# Nanobody design against a plasmid stabilization system protein from Pseudomonadota

Target sequence: MRLLWRPSAEEDRRAIFLYIATDNIAAAEALDDRIASCARQLLDFPGSGREGRISNTRELVIPGTRYLIVYSASQETTEIIRVLHTAQKWPPDEDSPEN

Starting nanobody, numbered sequentially along the chain: QVQLVESGGGLVQAGGSLRLSCAVSGRNVSNYPMGWFRQAPGKEREFVATIIRGGRYTLYADSVKGRFTISRDTAKNMVFLQMNSLKIEDTALYYCAVILRTDGSSLNQAEGYDYWGQGTQVTVSS

Co-folded model of the target and the binder:
């Protein structure tokens, strides 16, 4: 079982970190660690998220935060697709970026 | 108790490259954010780049994005700035700096940085 991060998810993590770190580096680091920890737990428990709003995806709310992980899981691979604030629009219209 | 010493500055033609180094003594800073700032004559000190989370995240000023690369060597307690495709506008005194506090800091503002080097001059000629 491998954990893969789609480039969109890596950019989501970067954007979240930098947004929080402009005011509170310690809080940004703590959240980034929690995102990574929850993603690793999906290797052991790929079904712990809910059925996602996009076909063939699942969604896991990160406990104690307002963020969720959008992912897919196969026999060999768990792929992290996005990391989103729960207030963000999802899915995008016609698979458009978050415009 | 932390001292930062920049090196690698000099005179270079436009389009050329330079690599700046920042050596840190007095304390291991591999786990702390480090950044580069610059100040041209008659201008305020401006943010160039920062590296954080042991190198996992980097942030660049828009004016240098794609041309400059910040990196670090944690074993040597050093930070580097690779500057490619240099422009006359890049002429400045370049400072490295470190953030040691964990709150009330900003990665891209000089006020967030606790210790500073004395700077190394980069001069880009046409």
């Amino acid at each position: 079982m491998r954990l893969l991060w789609r480039p969109s998810a890596e950019e989501d993590r970067r954007a979240i970190f930098l947004y929080i770190a402009t005011d509170n580096i310690a809080a940004a680091e703590a959240l980034d660690d929690r995102i990574a920890s929850c993603a690793r737990q999906l290797l052991d428990f790929p079904g712990s998220g809910r059925e996602g709003r996009i076909s063939n995806t699942r969604e896991l709310v990160i406990p104690g935060t307002r963020y969720l992980i959008v992912y897919s899981a196969s026999q060999e691979t768990t792929e992290i697709i996005r990391v989103l604030h729960t207030a963000q629009k999802w899915p995008p219209d016609e698979d458009s970026p978050e415009n | 108790q932390v001292q930062l010493v920049e090196s690698g500055g000099g005179l270079v033609q436009a389009g050329g490259s330079l690599r700046l180094s920042c050596a840190v003594s007095g304390r291991n800073v591999s786990n702390y954010p480090m950044g580069w700032f610059r100040q041209a004559p008659g201008k305020e000190r401006e943010f160039v780049a920062t590296i954080i989370r042991g190198g996992r995240y980097t942030l660049y000023a828009d004016s240098v994005k794609g041309r400059f690369t910040i990196s670090r060597d944690t074993a040597k307690n050093m930070v580097f700035l690779q500057m490619n495709s240099l422009k006359i506008e890049d002429t400045a005194l370049y400072y490295c700096a470190v953030i040691l506090r964990t709150d009330g800091s900003s990665l891209n503002q000089a006020e967030g940085y606790d210790y500073w080097g004395q700077g190394t001059q980069v001069t880009v000629s046409s």

All structures and binding effects described here are computed predictions, and none is an experimental finding.

## CDR2 and the acidic patch, with CDR3 near target I25

Trial 1 made the binder replacements R53→K in CDR2 and S105→R in CDR3. In this model, the pair left binding about level with the reference, the best design so far, which remained the starting nanobody. K53 kept arginine's salt bridges to target D32 and D33 and its packing on F17, but lost the contacts with E29. R105 exchanged serine's packing on target I25 for a backbone hydrogen bond to it. Conserving the positive charge at 53 probably helped preserve the fit to this acidic patch.

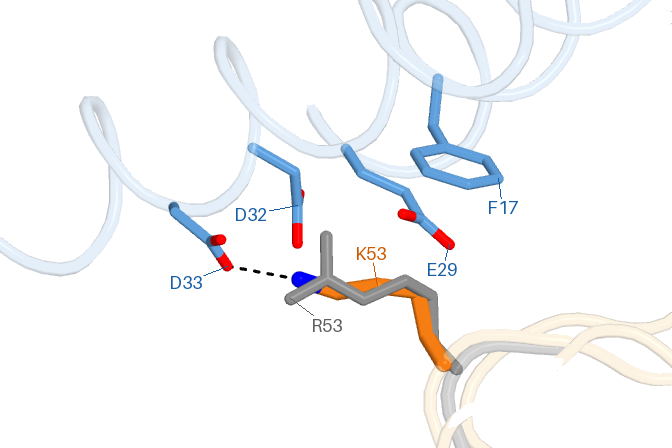
Binder R53→K is shown with the old side chain in gray, the new one in orange, and target F17, E29, D32 and D33 in blue. Only one of the repeated predictions is pictured each time, with dashes for its possible hydrogen bonds; the text goes by what most predictions agree on, which may be fewer bonds.

Trial 2 combined Y57→Q in CDR2 with S105→Q. Predicted binding moved sharply downward, and the complex could not be modelled reliably. Binder Y57 had lain against target R14, F17 and D32 and hydrogen-bonded to D32, while S105 had rested on I25. Glutamine lacks tyrosine's broad aromatic face, a plausible cost, but the two effects could not be separated.

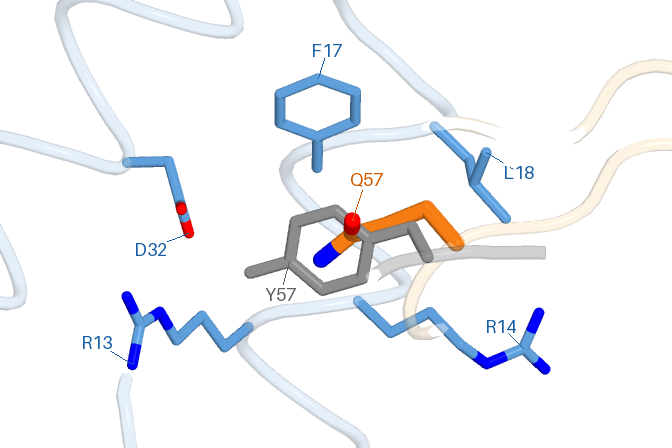
Binder Y57→Q is shown with target R13, R14, F17, L18 and D32.

Trial 3 paired Y57→V with G104→N in CDR3. These replacements appeared to impair predicted binding. V57 packed on target F17 and L18 but lost R14 and D32, and N104 only grazed target D23, where glycine had made no steady contact. Binder T102 gained contacts with I25. Both trials that removed the tyrosine fared poorly, suggesting that its ring and hydroxyl mattered, although neither tested it alone.

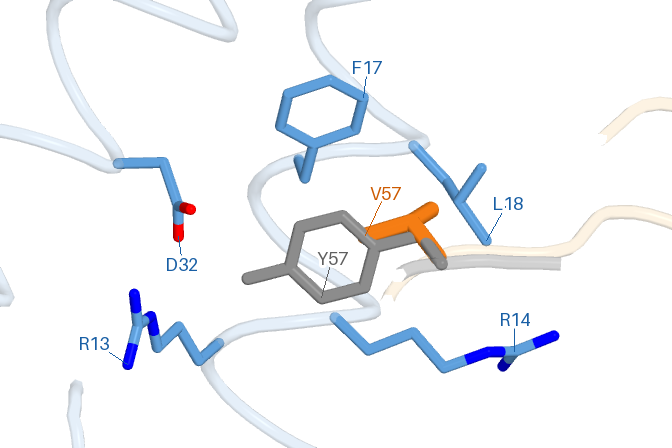
Binder Y57→V appears beside target R13, R14, F17, L18 and D32.

## Binder positions facing target F17, A21 and I25

Trial 4 tested L107→W in CDR3. The variant was predicted to be a worse binder than the reference. Leucine had packed on target A21 and I25, whereas tryptophan kept only A21. The large, rigid ring probably could not settle against both, so a bigger hydrophobic side chain did not mean better packing.

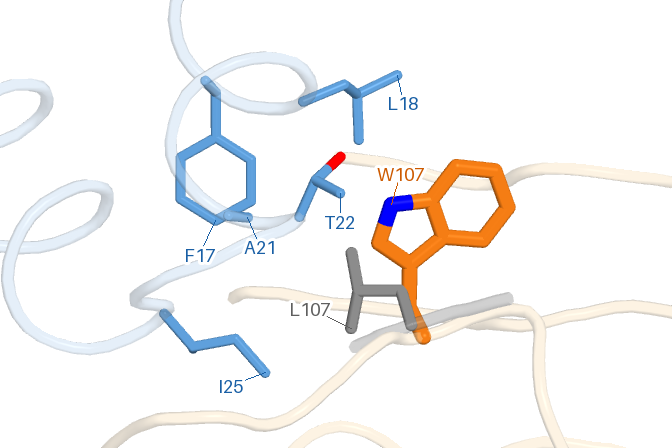
Binder L107→W is shown with target F17, L18, A21, T22 and I25.

Trial 5 introduced T102→R and S105→T, both in CDR3. The modelled affinity was probably indistinguishable from that of the reference. R102 kept the backbone hydrogen bond with target A26 and added a salt bridge to E29. T105 packed on target I25 as serine had, while binder I99 lost its packing there. The added charge pair brought no net gain, perhaps because exposed salt bridges compete with water.

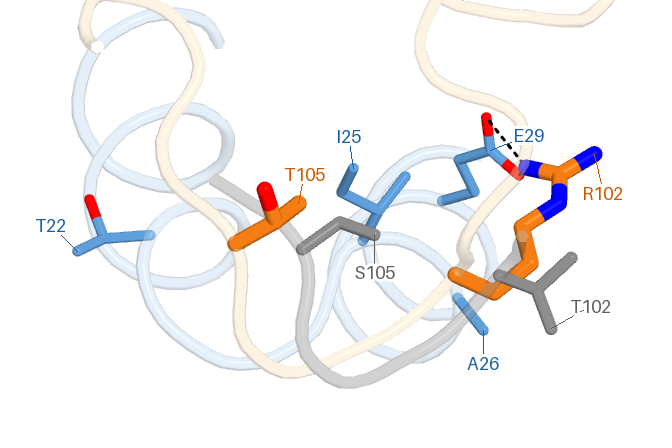
Binder S105→T and T102→R are shown with target T22, I25, A26 and E29.

Trial 6 combined I52→M in CDR2 with L107→Q. The net prediction was essentially unchanged binding. M52 packed on target F17, like isoleucine. Q107 retained A21 and I25 and added hydrogen bonds to the target backbone at L18 and A21. Binder T102 gained packing on I25 and A26 and binder D103 bonded to N24, while binder R53 and I99 lost their packing on F17 and I25, respectively.

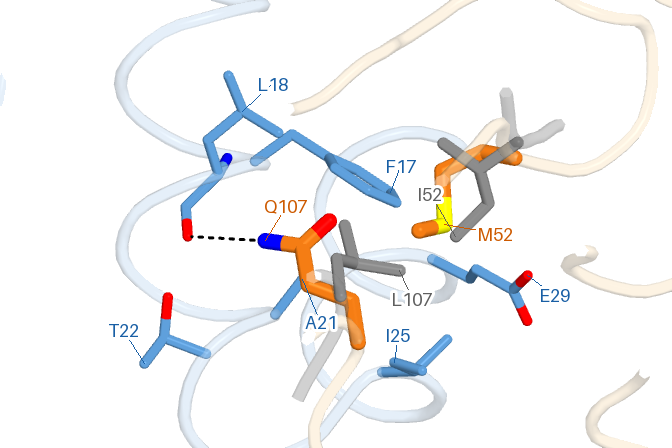
Binder L107→Q and I52→M appear with target F17, L18, A21, T22, I25 and E29.

Trial 7 made I52→M alone. In this model, it left the nanobody worse at binding. Methionine again reached only target F17, and binder R53 again lost its packing there. A more flexible side chain with no additional partner may have been a poor exchange. By comparison with trial 6, L107→Q appeared to have offset this cost.

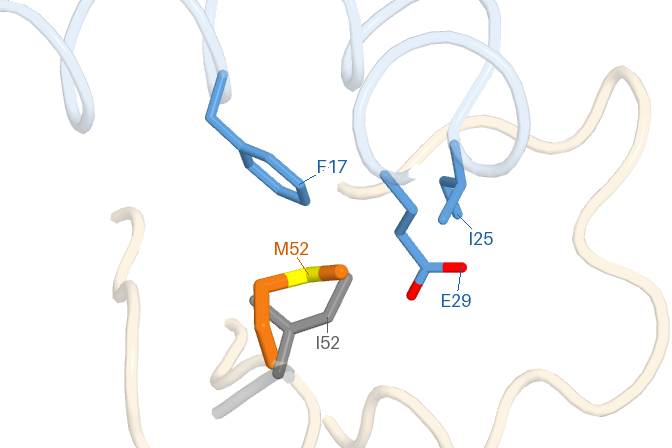
Binder I52→M is shown with target F17, I25 and E29.

Trial 8 paired D103→V with L107→A in CDR3. The computed direction for binding was upward, and this design became the reference. V103 packed on target A26, where aspartate had made no steady contact. A107 kept the packing on A21 and I25 and added a backbone hydrogen bond with A21. Binder T102 gained packing on I25 and A26, and binder G104 bonded to N24 through its backbone, although binder I99 loosened from I25. A smaller residue at 107 may have let the loop lie closer, but the credit belonged to the pair.

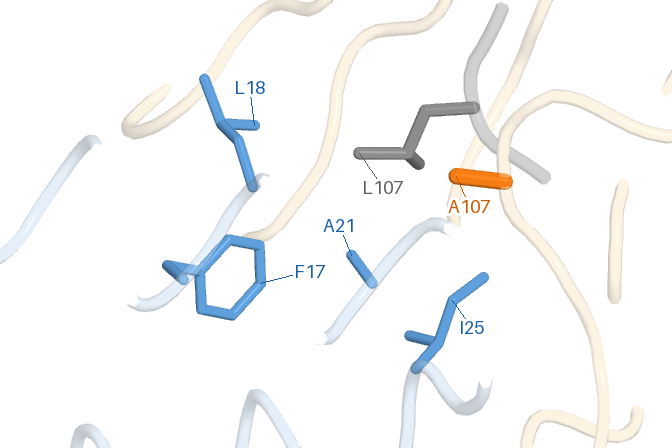
Binder L107→A is shown with target F17, L18, A21 and I25.

## The CDR2 flank and CDR3 along target T22 to A26

Trial 9 made R53→F and T58→W in CDR2. The pair appeared to impair predicted binding severely, leaving no dependable pose. Binder R53 had formed salt bridges with target D32 and D33, which phenylalanine cannot do. Binder T58 had only brushed target L18, and tryptophan added considerable bulk there. Either change could have been responsible.

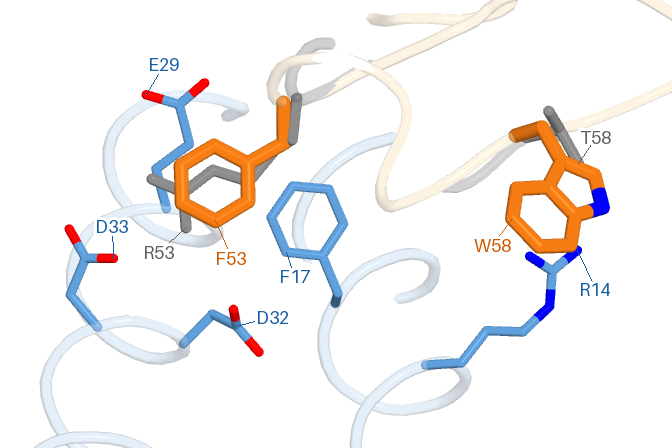
Binder R53→F and T58→W appear with target R14, F17, E29, D32 and D33.

Trial 10 tested S105→Y. The variant was modelled as a far worse binder than the reference. Y105 retained the backbone hydrogen bond with target I25, but binder T102 lost its packing on I25 and A26 and its backbone bond with A26. The ring may have disturbed the loop's shape. Size alone was an incomplete explanation, since flexible arginine had been tolerated here in trial 1, in a different background.

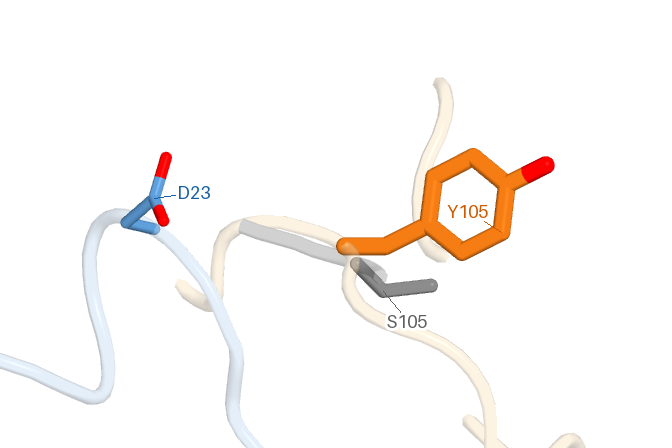
Binder S105→Y is shown near target D23.

Trial 11 combined T102→R with N108→L in CDR3. Predicted binding was much looser than for the reference. R102 again formed a salt bridge with target E29, but this time gave up I25 and A26. L108 packed on target T22 as asparagine had, and binder L59 gained packing on L18. Binder V103, G104 and A107 lost contacts with A26, N24 and A21, respectively. The salt bridge apparently could not make up for a poorly seated loop. Because R102 had been tolerated in trial 5, the cause could have been L108 or the changed background.

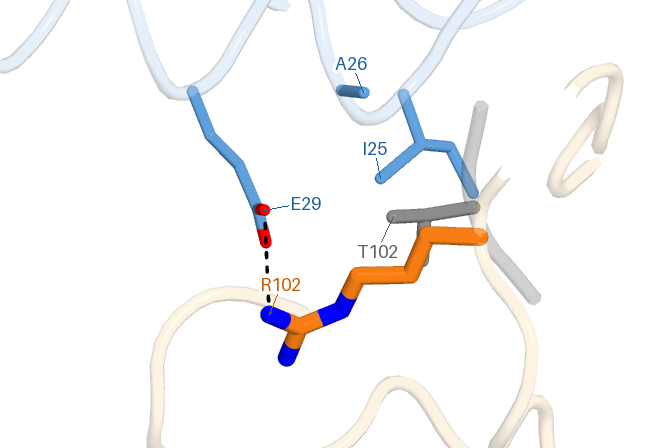
Binder T102→R is shown with target I25, A26 and E29.

Trial 12 introduced I99→V and V103→E in CDR3. The upshot was improved predicted binding, and both replacements were carried into the new reference. V99 packed on target I25, which isoleucine had only skimmed, so the shorter side chain may have fitted more snugly. E103 packed on target A26 as valine had, showing that a charged residue could serve there. These small contact changes did not reveal which replacement supplied the gain.

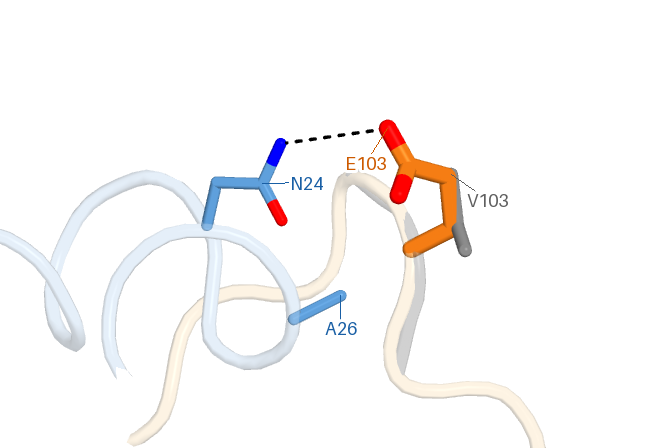
Binder V103→E appears with target N24 and A26.

Trial 13 made T102→E. In this model, it weakened binding. Threonine had packed on target I25 and A26 and shared a backbone hydrogen bond with A26, whereas glutamate hardly reached A26. Binder V99, E103 and G104 also lost their contacts with I25, A26 and N24. Repulsion from target E29, the partner of arginine at this position, may have displaced the loop.

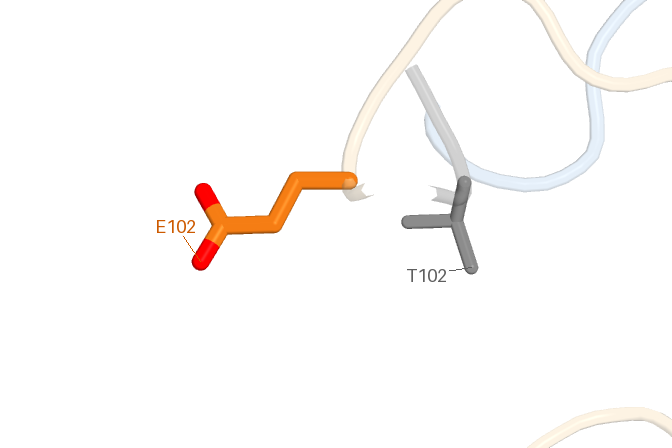
Binder T102→E is shown with the old binder overlaid on the new pose and no target residue near enough to draw.

Trial 14 tested T58→N. Computed binding moved steeply downward. Both side chains made only glancing contact with target R14 and L18, so local contacts did not explain the result. Over in CDR3, binder T102 lost its hold on target I25 and A26. Threonine's branched side chain may have supported the binder's own structure and hence its overall placement.

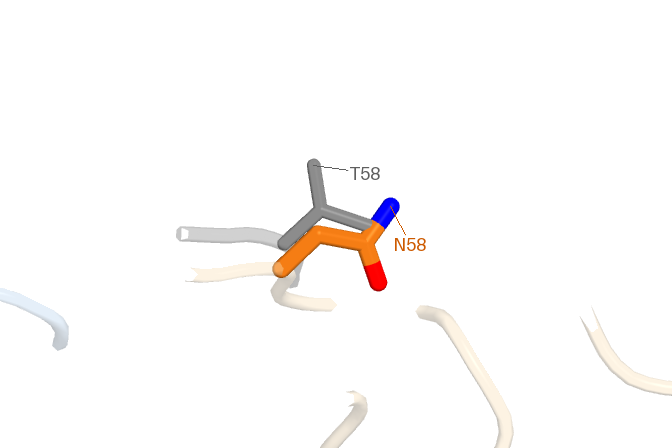
Binder T58→N is shown with no target residue close enough to be drawn.

Trial 15 paired L59→N in CDR2 with N108→R. These replacements appeared to reduce predicted binding greatly. N59 packed on target L18, which leucine had touched only lightly. R108 lost asparagine's packing on target T22, and neighbouring binder A107 lost both its packing and its backbone bond with A21. This suggested that the end of the CDR3 contact had lifted, although neither replacement was isolated.

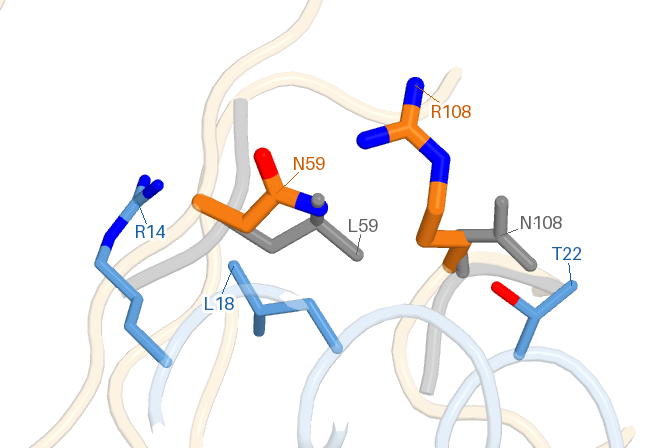
Binder L59→N and N108→R appear with target R14, L18 and T22.

## The surface around target F17 and E29

Trial 16 combined P33→Y in CDR1 with G104→S. The variant was predicted to bind far less well than the reference. Proline had packed only on target I25, while tyrosine also reached F17 and hydrogen-bonded to E29. Binder R53 traded its bond to the E29 backbone for a salt bridge with that residue. However, S104 lost the backbone bond to target N24, and binder E103 left A26. The loop may have needed glycine's conformational freedom, or the tyrosine may have crowded the interface despite its new contacts.

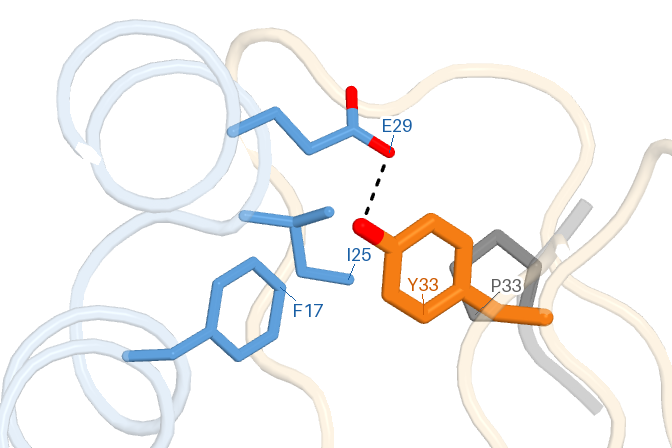
Binder P33→Y is shown with target F17, I25 and E29.

Trial 17 made R53→A and S105→D. The prediction was for much looser binding, with no trustworthy placement on the target. Alanine could not replace arginine's salt bridges to target D32 and D33, and aspartate put a negative charge where serine had backbone-bonded to target I25. Together with trials 1 and 9, this pointed to a need for positive charge at 53, though each trial included another replacement.

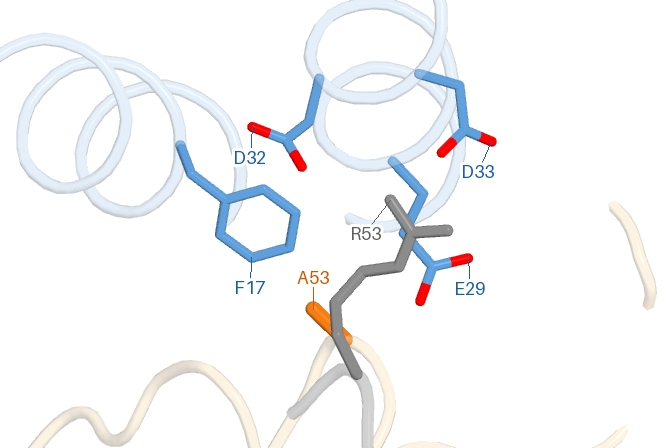
Binder R53→A appears with target F17, E29, D32 and D33.

Trial 18 tested I52→F. The result was better predicted binding, and the variant became the reference. Isoleucine had packed only on target F17, whereas phenylalanine spanned F17, L18 and A21. Binder R53 lost its packing on F17 and its salt bridge to D32, yet the design still gained. The ring probably covered this hydrophobic helix face more fully than either isoleucine or methionine.

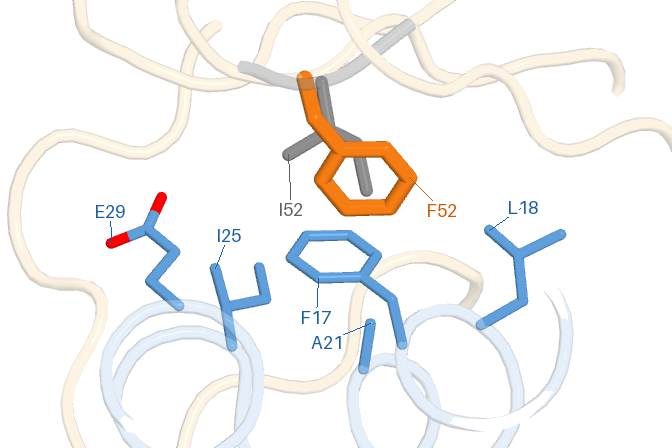
Binder I52→F is shown with target F17, L18, A21, I25 and E29.

Trial 19 paired F52→R with G104→L. The outcome was far poorer predicted binding, and no reliable complex emerged. Arginine put a charge where the ring had covered target F17, L18 and A21. Leucine added bulk where glycine had bonded to target N24 through its backbone. Both were plausible liabilities, and their shares remained unknown.

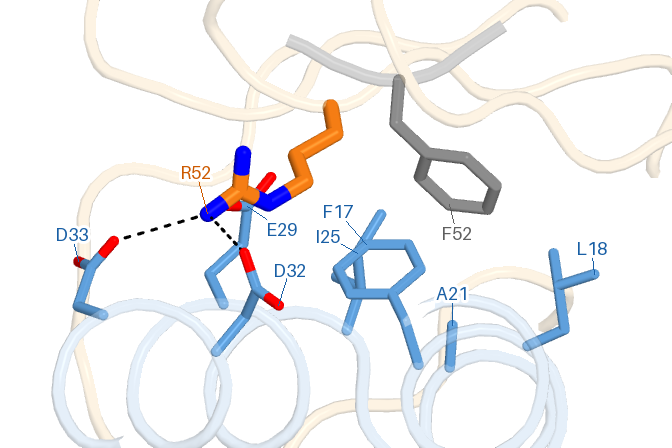
Binder F52→R appears with target F17, L18, A21, I25, E29, D32 and D33.

## What this target wants from a binder

The best design came from trial 18 and differed from the start by I52→F, I99→V, D103→E and L107→A. It was predicted to bind far better than the starting nanobody, with a confidently modelled interface.

Final sequence: QVQLVESGGGLVQAGGSLRLSCAVSGRNVSNYPMGWFRQAPGKEREFVATIFRGGRYTLYADSVKGRFTISRDTAKNMVFLQMNSLKIEDTALYYCAVVLRTEGSSANQAEGYDYWGQGTQVTVSS

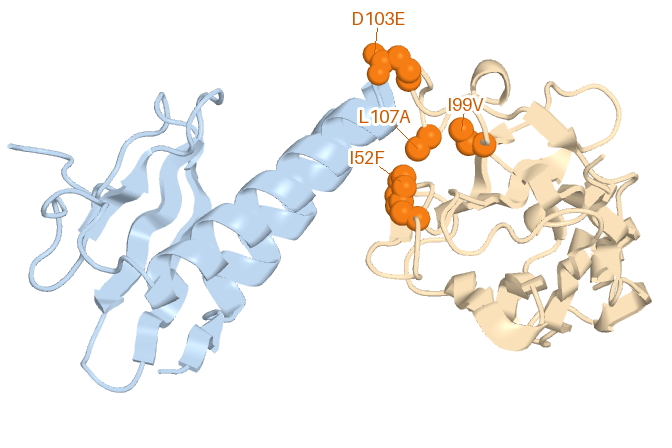
The whole final complex is shown with the target in pale blue, the binder in pale orange, and the side chains that differ from the start as orange spheres.

The predictions favored hydrophobic cover for target F17, L18 and A21, with phenylalanine at binder position 52 the only gain traced to a single replacement. Beside it, they favored a positive residue at 53, which in the final model paired with target E29 and D33, and tyrosine at 57 to pack on R14 and F17 and hydrogen-bond to D32.

Along target A21 to A26, they favored a close-lying CDR3 held largely by backbone hydrogen bonds. Binder P33, V99, T102 and A107 packed around target I25. Binder E103 and G104 bonded to N24, S105 to I25, and S106 to T22, on which N108 also packed. Compact side chains suited most of this stretch, while position 103 accepted valine or glutamate.

The clearest changes to avoid, each unfavorable alone in the predictions, were methionine at 52, asparagine at 58, glutamate at 102, tyrosine at 105 and tryptophan at 107. Removing the charge at 53 or replacing Y57, G104 or N108 also went with predicted losses, though only in paired trials. Extra contacts did not pay in these models when CDR3 lost its hold around target A26.